# Antibody substitutions at the surface of a HigA2-like helix-turn-helix protein

The antibody Fv described here covers several helices and a short connecting loop on a HigA2-like helix-turn-helix domain-containing protein from Cyanophyceae. This surface mixes small hydrophobic patches with acidic and amide side chains. All structures and binding outcomes are model predictions, and experiments might show something different.

Target sequence: MLDYTIISGNIFQDLGFANAEEKLAKVKLASVIADILEQQQITHQEAGEVLDLEVEKVNNLINGILKEFTIENLLSYLIKLGQNVEY

Starting design: VH: EVQLVQSGAEVKKPGASVKVSCKASGYTFLILYIHWVRQAPGQGLEWIGGIQPFSGNTYYRRKFQGRVTMTADTSTSTVYMELSSLRSEDTAVYYCARNSPDPEASPGMLDYWGQGTLVTVSS VL: DVQVTQSPSSLSASVGDRVTITCRSSQSGKSLFGIDFLSWYLHKPGKAPQLLIYDASTRASGVPDRFSGSGSGTDFTLTISSLQPEDFATYYCLQKLSPSLTFGQGTKVEIK

Predicted complex (target, then binder):
Amino acid sequence: MLDYTIISGNIFQDLGFANAEEKLAKVKLASVIADILEQQQITHQEAGEVLDLEVEKVNNLINGILKEFTIENLLSYLIKLGQNVEY
Amino acid sequence: EVQLVQSGAEVKKPGASVKVSCKASGYTFLILYIHWVRQAPGQGLEWIGGIQPFSGNTYYRRKFQGRVTMTADTSTSTVYMELSSLRSEDTAVYYCARNSPDPEASPGMLDYWGQGTLVTVSS
Amino acid sequence: DVQVTQSPSSLSASVGDRVTITCRSSQSGKSLFGIDFLSWYLHKPGKAPQLLIYDASTRASGVPDRFSGSGSGTDFTLTISSLQPEDFATYYCLQKLSPSLTFGQGTKVEIK
């Protein structure tokens, strides 16, 4: 079941609100990931190897094309990058 | 298509400030760093600093620290560079440039540049 | 601060000549797995700089084969195998050592 109540005439607002908050959270997480790559001098291809992602998907992440990423995915990438940063 | 469009030329007196804008289009203006680079007459290219638009994180070359401020307005896809306490040696063409998102590119590769903004500082 | 020095500062050459420009940095700037963050730009007056080479040796899209980059660590070279009329410009190397970007002072390639 979708995360909204059945209220006639309001489905558009519910979808817009949920999508907007989720999109903002994803952009925030992606920006932190990108900044780690920048600061640690990690190339996009190297990030793909560290994160177990195809290079195209890393490119989407860095371009802010986030529709195929979940918040859980993005959080897991931060954990993986945190494990490598200690070197 | 990716474009970076800068504000027009400025004439300033010593001691004043200048704020140059760089409006981005054709890509998601949130995550990729935007850098500022200048060229004074008869001189080479000089990096000033960079900003990540969404976070507002900035890095400035030490020479400019204390005189430069970079900000971003994500609602208008625009970054700004403000340089204060202007001197005659700050006369230059100022460029904004974008980090490449290309998966084969390294961070710091500047793939798209603005057209440049001439700032003239004269008494 | 990182110092990046280009050599020569200027040179005169004819169409068809082989041109070699060097870039030496005071520090190595490598990625996590050893990629050199060294790029080369072409700059003509009144125009924005144009990327030629990145990661020391990889040509950017649309850049002719006559441009090649080599080197590693602190010493890098841009080579133009057969100079063309449109290649008379000033060339810059750029090194990234996070978070800083440092340009060399430039090499002006002039028609003889």
């Amino acid at each position: 079941m979708l995360d909204y109540t059945i209220i006639s005439g309001n489905i558009f607002q519910d979808l817009g609100f949920a999508n907007a908050e989720e999109k903002l959270a994803k952009v925030k997480l992606a920006s932190v990931i990108a900044d780690i790559l920048e600061q640690q001098q990690i190339t996009h291809q190297e990030a793909g190897e560290v994160l177990d992602l195809e290079v195209e998907k890393v490119n989407n992440l860095i371009n802010g094309i986030l529709k195929e990423f979940t918040i859980e995915n993005l959080l897991s990438y931060l954990i993986k990058l945190g494990q490598n940063v200690e070197y | 298509e990716v474009q970076l469009v800068q504000s027009g030329a400025e004439v300033k007196k010593p001691g004043a400030s200048v704020k140059v804008s760089c409006k981005a289009s054709g890509y998601t203006f949130l995550i990729l760093y935007i850098h500022w680079v200048r060229q004074a007459p008869g001189q080479g290219l000089e990096w000033i600093g960079g900003i990540q638009p969404f976070s507002g994180n900035t890095y400035y070359r030490r020479k400019f620290q204390g005189r430069v401020t970079m900000t971003a307005d994500t609602s208008t896809s625009t970054v700004y560079m403000e340089l204060s306490s202007l001197r005659s040696e700050d006369t230059a063409v100022y460029y904004c440039a974008r980090n490449s998102p290309d998966p084969e590119a390294s961070p710091g590769m500047l793939d798209y540049w603005g057209q440049g903004t001439l700032v003239t500082v004269s008494s | 601060d990182v110092q990046v020095t280009q050599s020569p500062s200027s040179l005169s050459a004819s169409v068809g000549d082989r041109v070699t420009i060097t870039c030496r940095s005071s520090q190595s700037g490598k990625s996590l797995f050893g990629i050199d963050f060294l790029s080369w730009y072409l700059h003509k007056p009144g125009k924005a700089p144009q990327l030629l080479i990145y990661d020391a040796s990889t040509r950017a899209s649309g850049v002719p084969d006559r441009f090649s980059g080599s080197g590693s660590g602190t010493d890098f070279t841009l080579t133009i195998s057969s100079l063309q009329p449109e290649d008379f410009a000033t060339y810059y190397c750029l090194q990234k050592l996070s978070p800083s970007l440092t340009f060399g002072q430039g090499t002006k390639v002039e028609i003889k």

Numbering is sequential along each chain. Binder residues carry the prefix VH or VL, and unprefixed residues belong to the target. Each mutant is built on and compared with the current lead, initially the starting design.

## The stretch from Leu24 to Gln41

For VL L97S, the predicted verdict is neutral. Leucine and serine at this CDR-L3 position both only graze Gln41, and a contact between VL Ile35 and Thr43 is lost at no apparent cost. The starting design remains the lead.

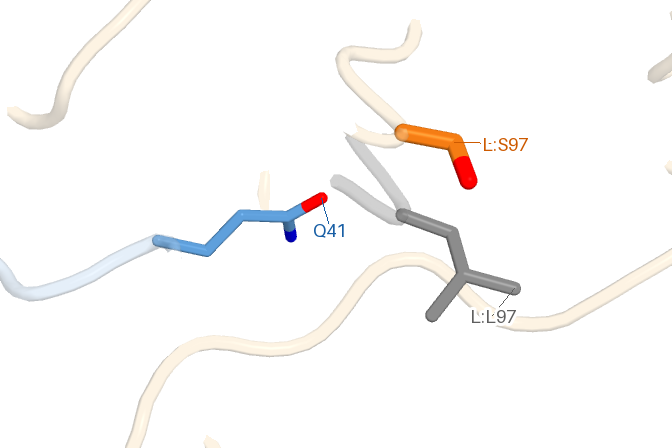
VL L97S beside Gln41, with the old side chain in gray, the new one in orange and the target in blue. In every panel, a dashed line is a polar contact in that particular model; the text goes by what most predictions agree on, which may be fewer bonds.

Taken together, VH F54T and N57H give a mutant predicted to bind about as tightly as the current lead. In CDR-H2, VH Phe54 lies against Leu24, Val27 and Lys28, whereas threonine meets Val27 and Ser31. VH His57 hydrogen-bonds to Gln39, where asparagine only brushed Asp35. New polar contacts may offset the lost aromatic packing. Neither substitution is kept.

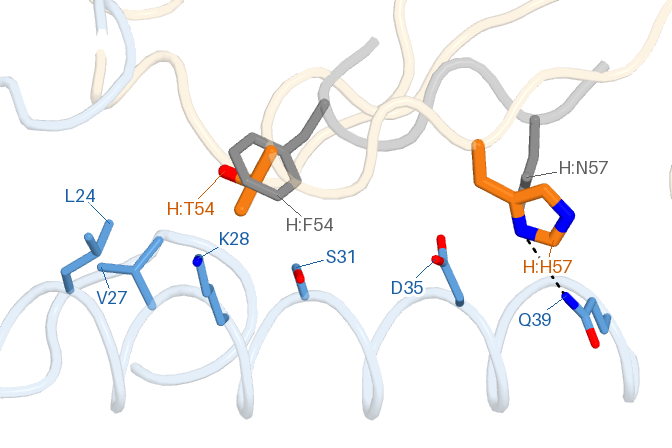
VH F54T and N57H with target Leu24, Val27, Lys28, Ser31 and Gln39.

The VL S98I mutant is expected to associate with the target more readily than the current lead. Serine's hydrogen bonds to the Glu38 and Gln39 backbone give way to packing across Glu38, Gln39 and Gln41, while the main-chain bond to Gln41 persists. VH Tyr59 also switches from Gln39 to Glu38. The broader packing or this rearrangement could account for the gain, and S98I is carried forward.

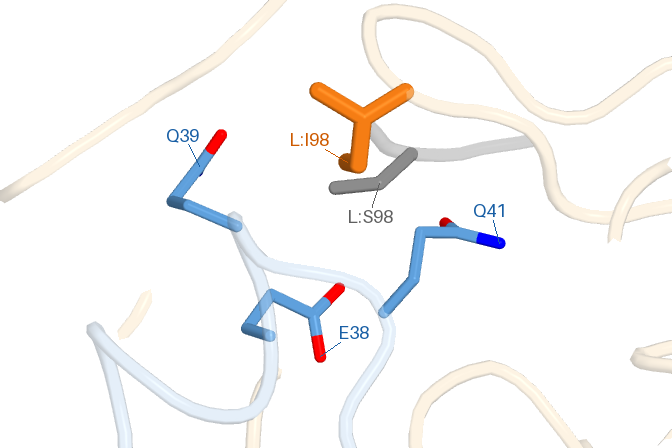
VL S98I with target Glu38, Gln39 and Gln41.

For VH Q52D, the computed verdict is a large loss. The CDR-H2 glutamine rests on Ser31 and hydrogen-bonds to its backbone, but the mutant cannot be placed reliably on the target. Aspartate is shorter, lacks the amide donor and brings negative charge near Asp35, any of which could contribute.

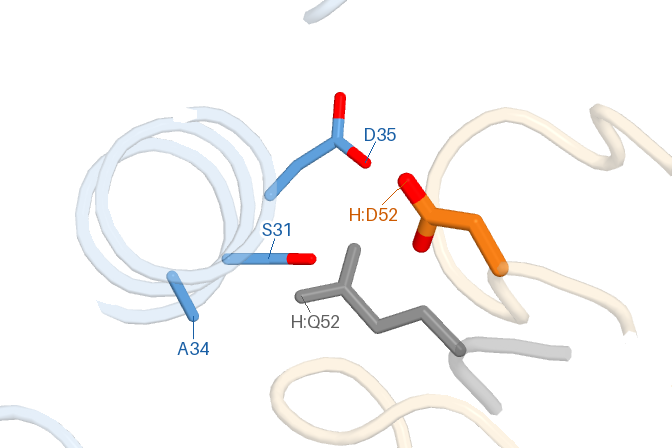
VH Q52D with target Ser31, Ala34 and Asp35.

## CDR-H3 beside Glu38

Taken alone, VH G108Y is predicted to bind far less tightly than the current lead. The glycine makes only glancing contact with Glu38, and the tyrosine mutant yields no dependable complex. There may be no room for a ring, or the loop may need glycine's backbone freedom.

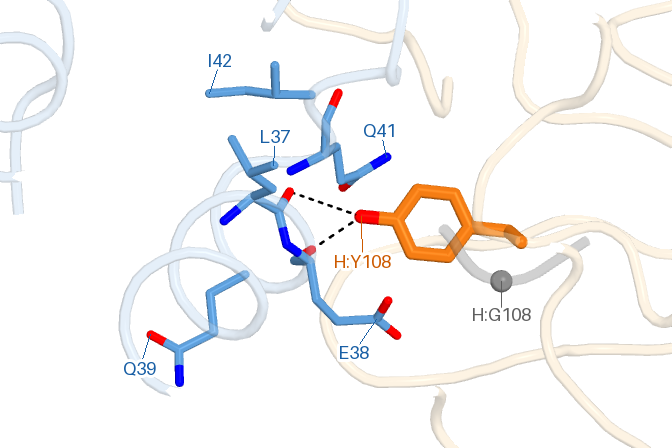
VH G108Y with target Leu37, Glu38, Gln41 and Ile42.

With VH P107Y and VL I98K, the modelled Fv associates much less readily. Tyrosine keeps proline's contacts with Leu37, Glu38 and His44 and extends to Ile62 and Ile42. Lysine retains the main-chain bond to Gln41 but loses isoleucine's packing. That loss, or removal of proline's restraint on CDR-H3, may be responsible, but the pair does not separate them.

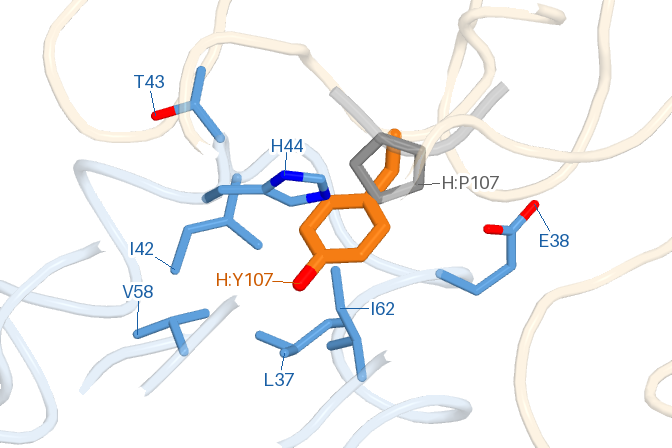
VH P107Y with target Leu37, Glu38, Ile42, His44 and Ile62.

For VH G108R with VL I35L, the predicted verdict is a large loss. In the lead, VH Gly108 sits at the edge of Glu38 and VL Ile35 touches Thr43, while the mutant has no trustworthy binding geometry. Together with G108Y, this suggests that VH position 108 resists bulk even when the charge complements Glu38, although I35L may contribute.

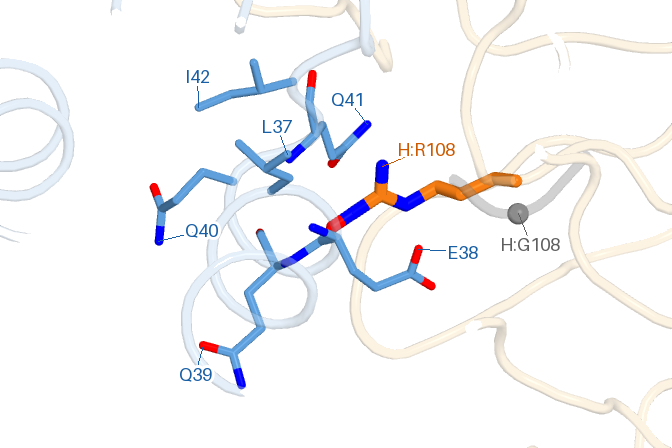
VH G108R with target Leu37, Glu38, Gln39 and Gln41.

## The Ser31 helix and the His44 region

On its own, VH I31L is predicted to bind more tightly than the current lead. This CDR-H1 residue keeps its packing on Ala30 and Ser31 and now reaches Gly64. Nearby, VH Gln52 gains a hydrogen bond to Asp35, and VH Phe54 meets Ser31. Branching farther from the backbone may let leucine fit these small residues better. I31L joins the lead.

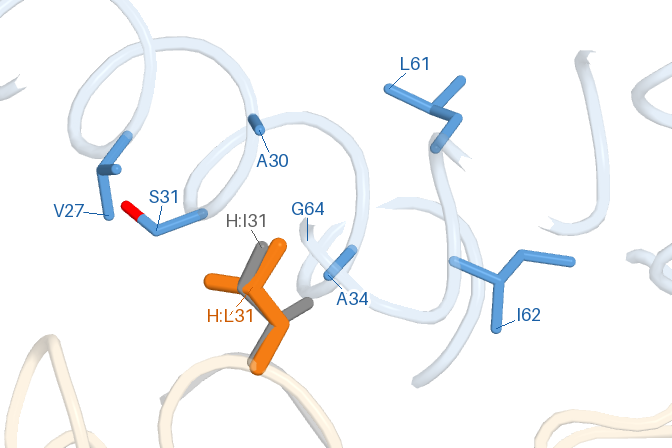
VH I31L with target Ala30, Ser31 and Gly64.

The mutant carrying VH Y33H and F54M is expected to associate far less readily. Histidine preserves tyrosine's hydrogen bond to Asp35 and its packing on Glu38. Methionine keeps phenylalanine's contacts except Leu24, and VH Gln52 loses its bond to Asp35. These modest changes do not fully explain so large a decline.

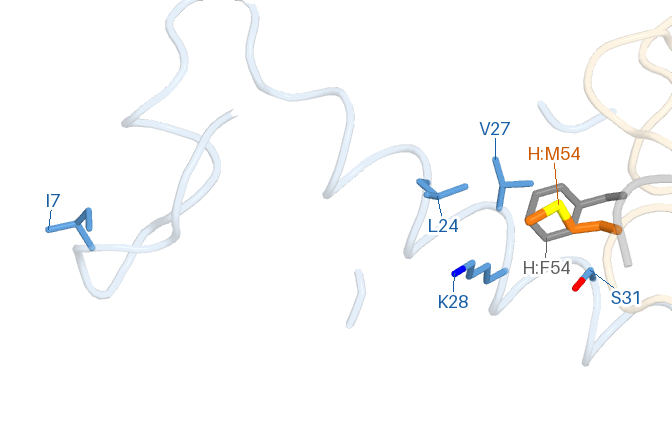
VH F54M with target Leu24, Val27, Lys28 and Ser31.

For VH P103H with VL F33S, the computed verdict is a loss. Histidine stays near Val55 and Asn59 but lacks proline's backbone-to-backbone bond with Gln45. In CDR-L1, serine adds a hydrogen bond to Glu46 while giving up phenylalanine's contact with Glu49. An altered CDR-H3 shape or the shorter reach of serine could be the cause.

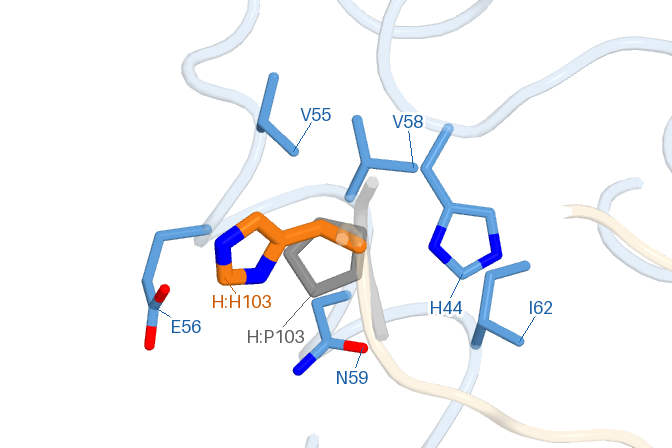
VH P103H with target His44, Val55 and Asn59.

Taken alone, VH S106T is predicted to bind less tightly than the current lead. Both residues lie against Thr43, but the flanking VH Ala105 loses its main-chain bond to His44, and VH Pro107 leaves Leu37. Threonine's extra methyl group may nudge this part of CDR-H3 out of position.

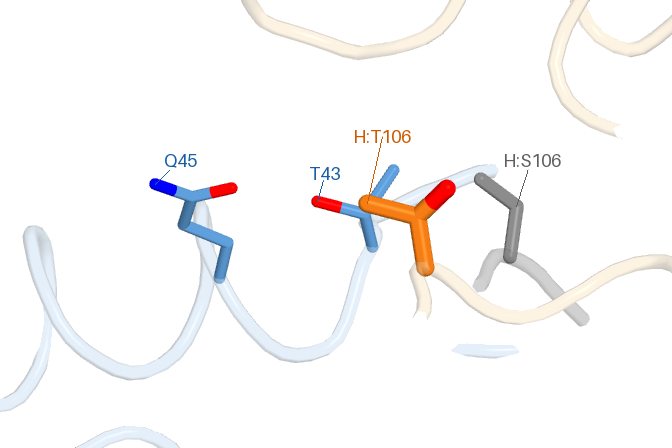
VH S106T with target Thr43 and Gln45.

With VH Y33F and S55Y, the modelled Fv associates far less readily, and its placement is uncertain. In the lead, VH Tyr33 hydrogen-bonds to Asp35 and rests on Glu38, while VH Ser55 skims Ser31 and Asp35. Phenylalanine removes the bonding hydroxyl, and the new tyrosine may crowd the helix. Neither effect is isolated.

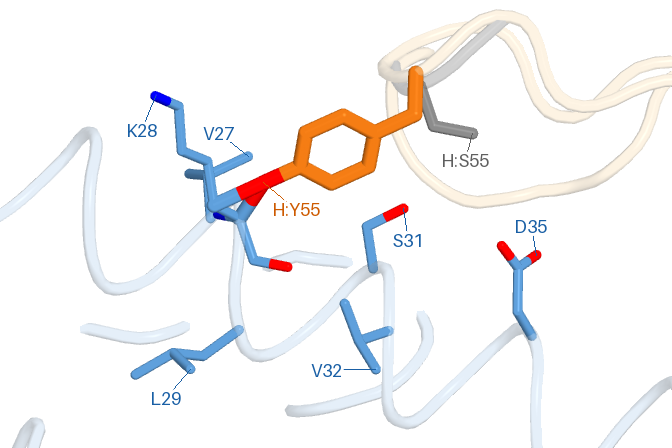
VH S55Y with target Lys28, Ser31, Val32 and Asp35.

For VH L30D, the predicted verdict is neutral. Leucine scarcely reaches Val27, and aspartate makes no lasting contact with the target. The position is probably exposed enough to leave a charge in solvent. The lead is unchanged.

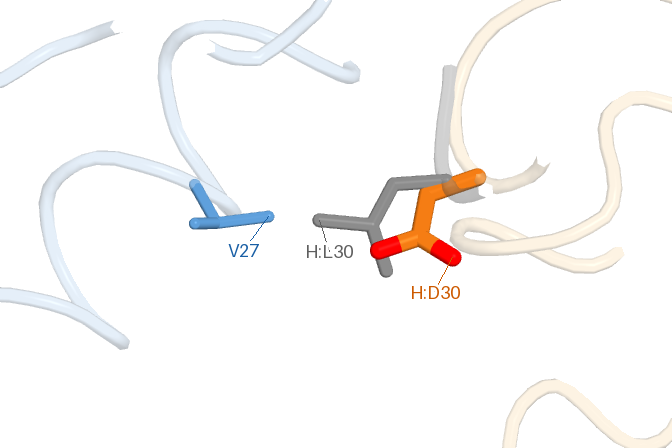
VH L30D with target Val27.

## The Gln41 loop and neighbouring helices

Together, VH P101G and VL F33N give a mutant predicted to bind more tightly than the current lead. Proline's packing on Asn63 becomes a main-chain hydrogen bond, plausibly because glycine offers flexibility and a backbone NH. Asparagine keeps phenylalanine's Glu46 contacts and hydrogen-bonds to Glu49, an acidic partner that may suit an amide. Both substitutions are carried forward, with their shares unresolved.

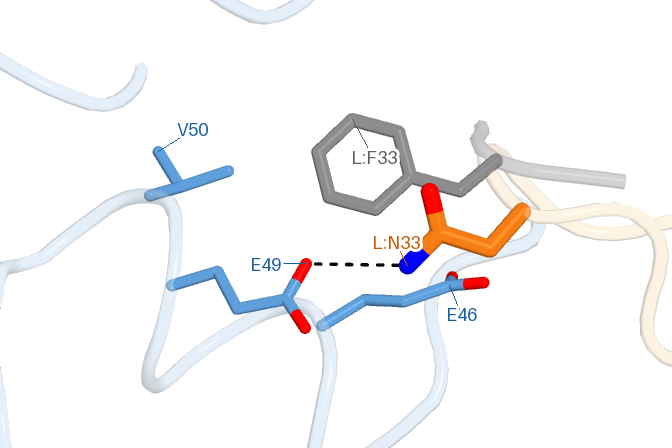
VL F33N with target Glu46, Glu49 and Val50.

The mutant carrying VL F37Y and I98L is expected to associate much less readily. Where phenylalanine packs along Gln41, Ile42 and Thr43, tyrosine hydrogen-bonds to their backbone. Leucine extends isoleucine's packing from Gln39 to Gln40 and Gln41, while VH Tyr59 leaves Glu38 for Gln39. That switch may matter, but the contacts give no clear explanation, and added hydrogen bonds evidently do not guarantee a gain.

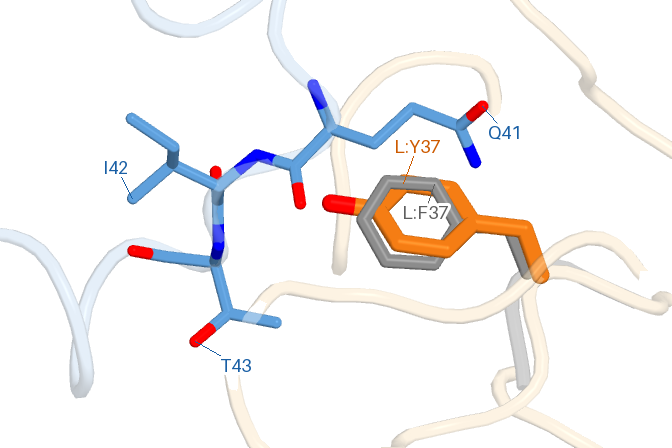
VL F37Y with target Gln41, Ile42 and Thr43.

For VL N33F with I98S, both returns to starting residues, the computed verdict is neutral. Phenylalanine trades the Glu49 hydrogen bond for packing, and serine bonds to the Gln39 backbone. VH Tyr59 again leaves Glu38, here without a net penalty. The result suggests that VH Gly101 contributes to the earlier gain and that the value of VL Ile98 depends on context. The lead keeps VL Asn33 and VL Ile98.

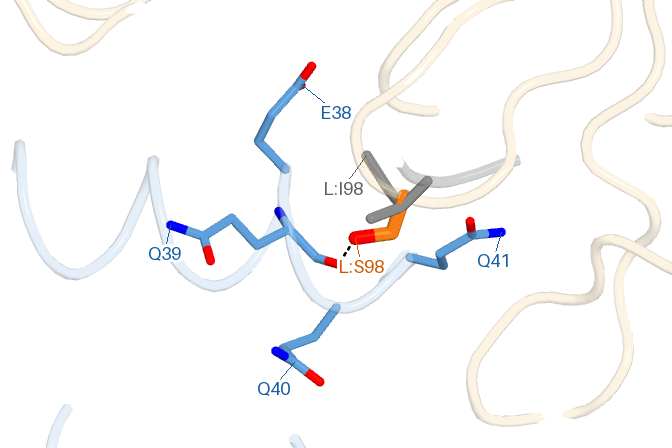
VL I98S with target Glu38, Gln39, Gln40 and Gln41.

Taken together, VL F37L and L97S are predicted to give tighter binding than the current lead. Leucine retains only Gln41 among phenylalanine's partners, while VL Ser97 turns a marginal contact with Gln41 into a main-chain hydrogen bond. VH Pro107 now meets Gln41, and VH Ala105 pairs backbone to backbone with His44. The smaller side chains may let the loops settle closer. L97S alone is neutral in the starting design, which hints at a role for F37L or the changed background. Both are kept.

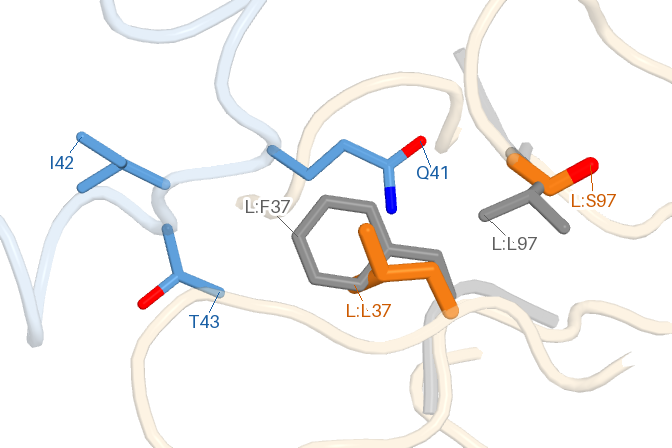
VL F37L and L97S with target Gln41, Ile42 and Thr43.

## The whole interface

The best design of the series combines VH I31L and P101G with VL F33N, F37L, L97S and S98I. It is predicted to bind far better than the starting design, and its interface is modelled with confidence.

Final design: VH: EVQLVQSGAEVKKPGASVKVSCKASGYTFLLLYIHWVRQAPGQGLEWIGGIQPFSGNTYYRRKFQGRVTMTADTSTSTVYMELSSLRSEDTAVYYCARNSGDPEASPGMLDYWGQGTLVTVSS VL: DVQVTQSPSSLSASVGDRVTITCRSSQSGKSLNGIDLLSWYLHKPGKAPQLLIYDASTRASGVPDRFSGSGSGTDFTLTISSLQPEDFATYYCLQKSIPSLTFGQGTKVEIK

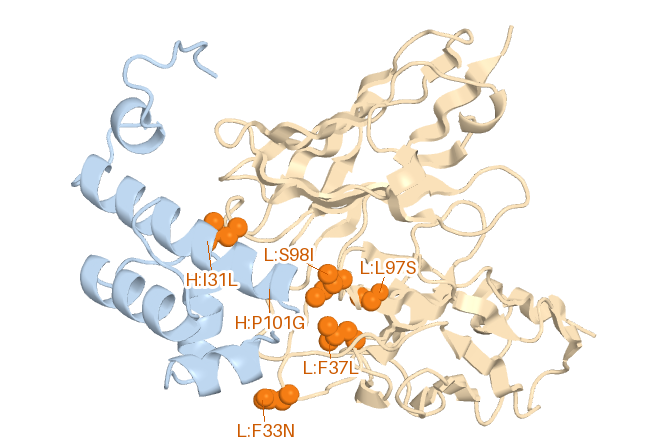
The final complex, with the target in pale blue, the binder in pale orange and side chains that differ from the start as orange spheres.

Along the helix from Leu24 to Glu38, the predictions favor hydrophobic packing at one end and hydrogen-bond donors at the acidic end. Leucine is preferred to isoleucine at VH 31, and VH Phe54 covers Leu24 and Val27, although threonine is tolerated there alongside VH N57H. VH Tyr33 and VH Gln52 engage Asp35, while VH Tyr59, VH Asn99 and VL Lys96 surround Glu38.

From Gln41 to Glu49, the predictions favor close main-chain hydrogen bonding, with leucine at VL 37 paired with serine at VL 97. Asparagine at VL 33 is favored together with glycine at VH 101, which faces Asn63. Isoleucine at VL 98 helps in at least one background.

The predictions argue against aspartate at VH 52, threonine at VH 106 and bulk at VH 108. Less directly, since the evidence comes from paired substitutions, they also discourage replacing VH Tyr33, VH Pro103 or VH Pro107, or placing tyrosine at VH 55 or VL 37.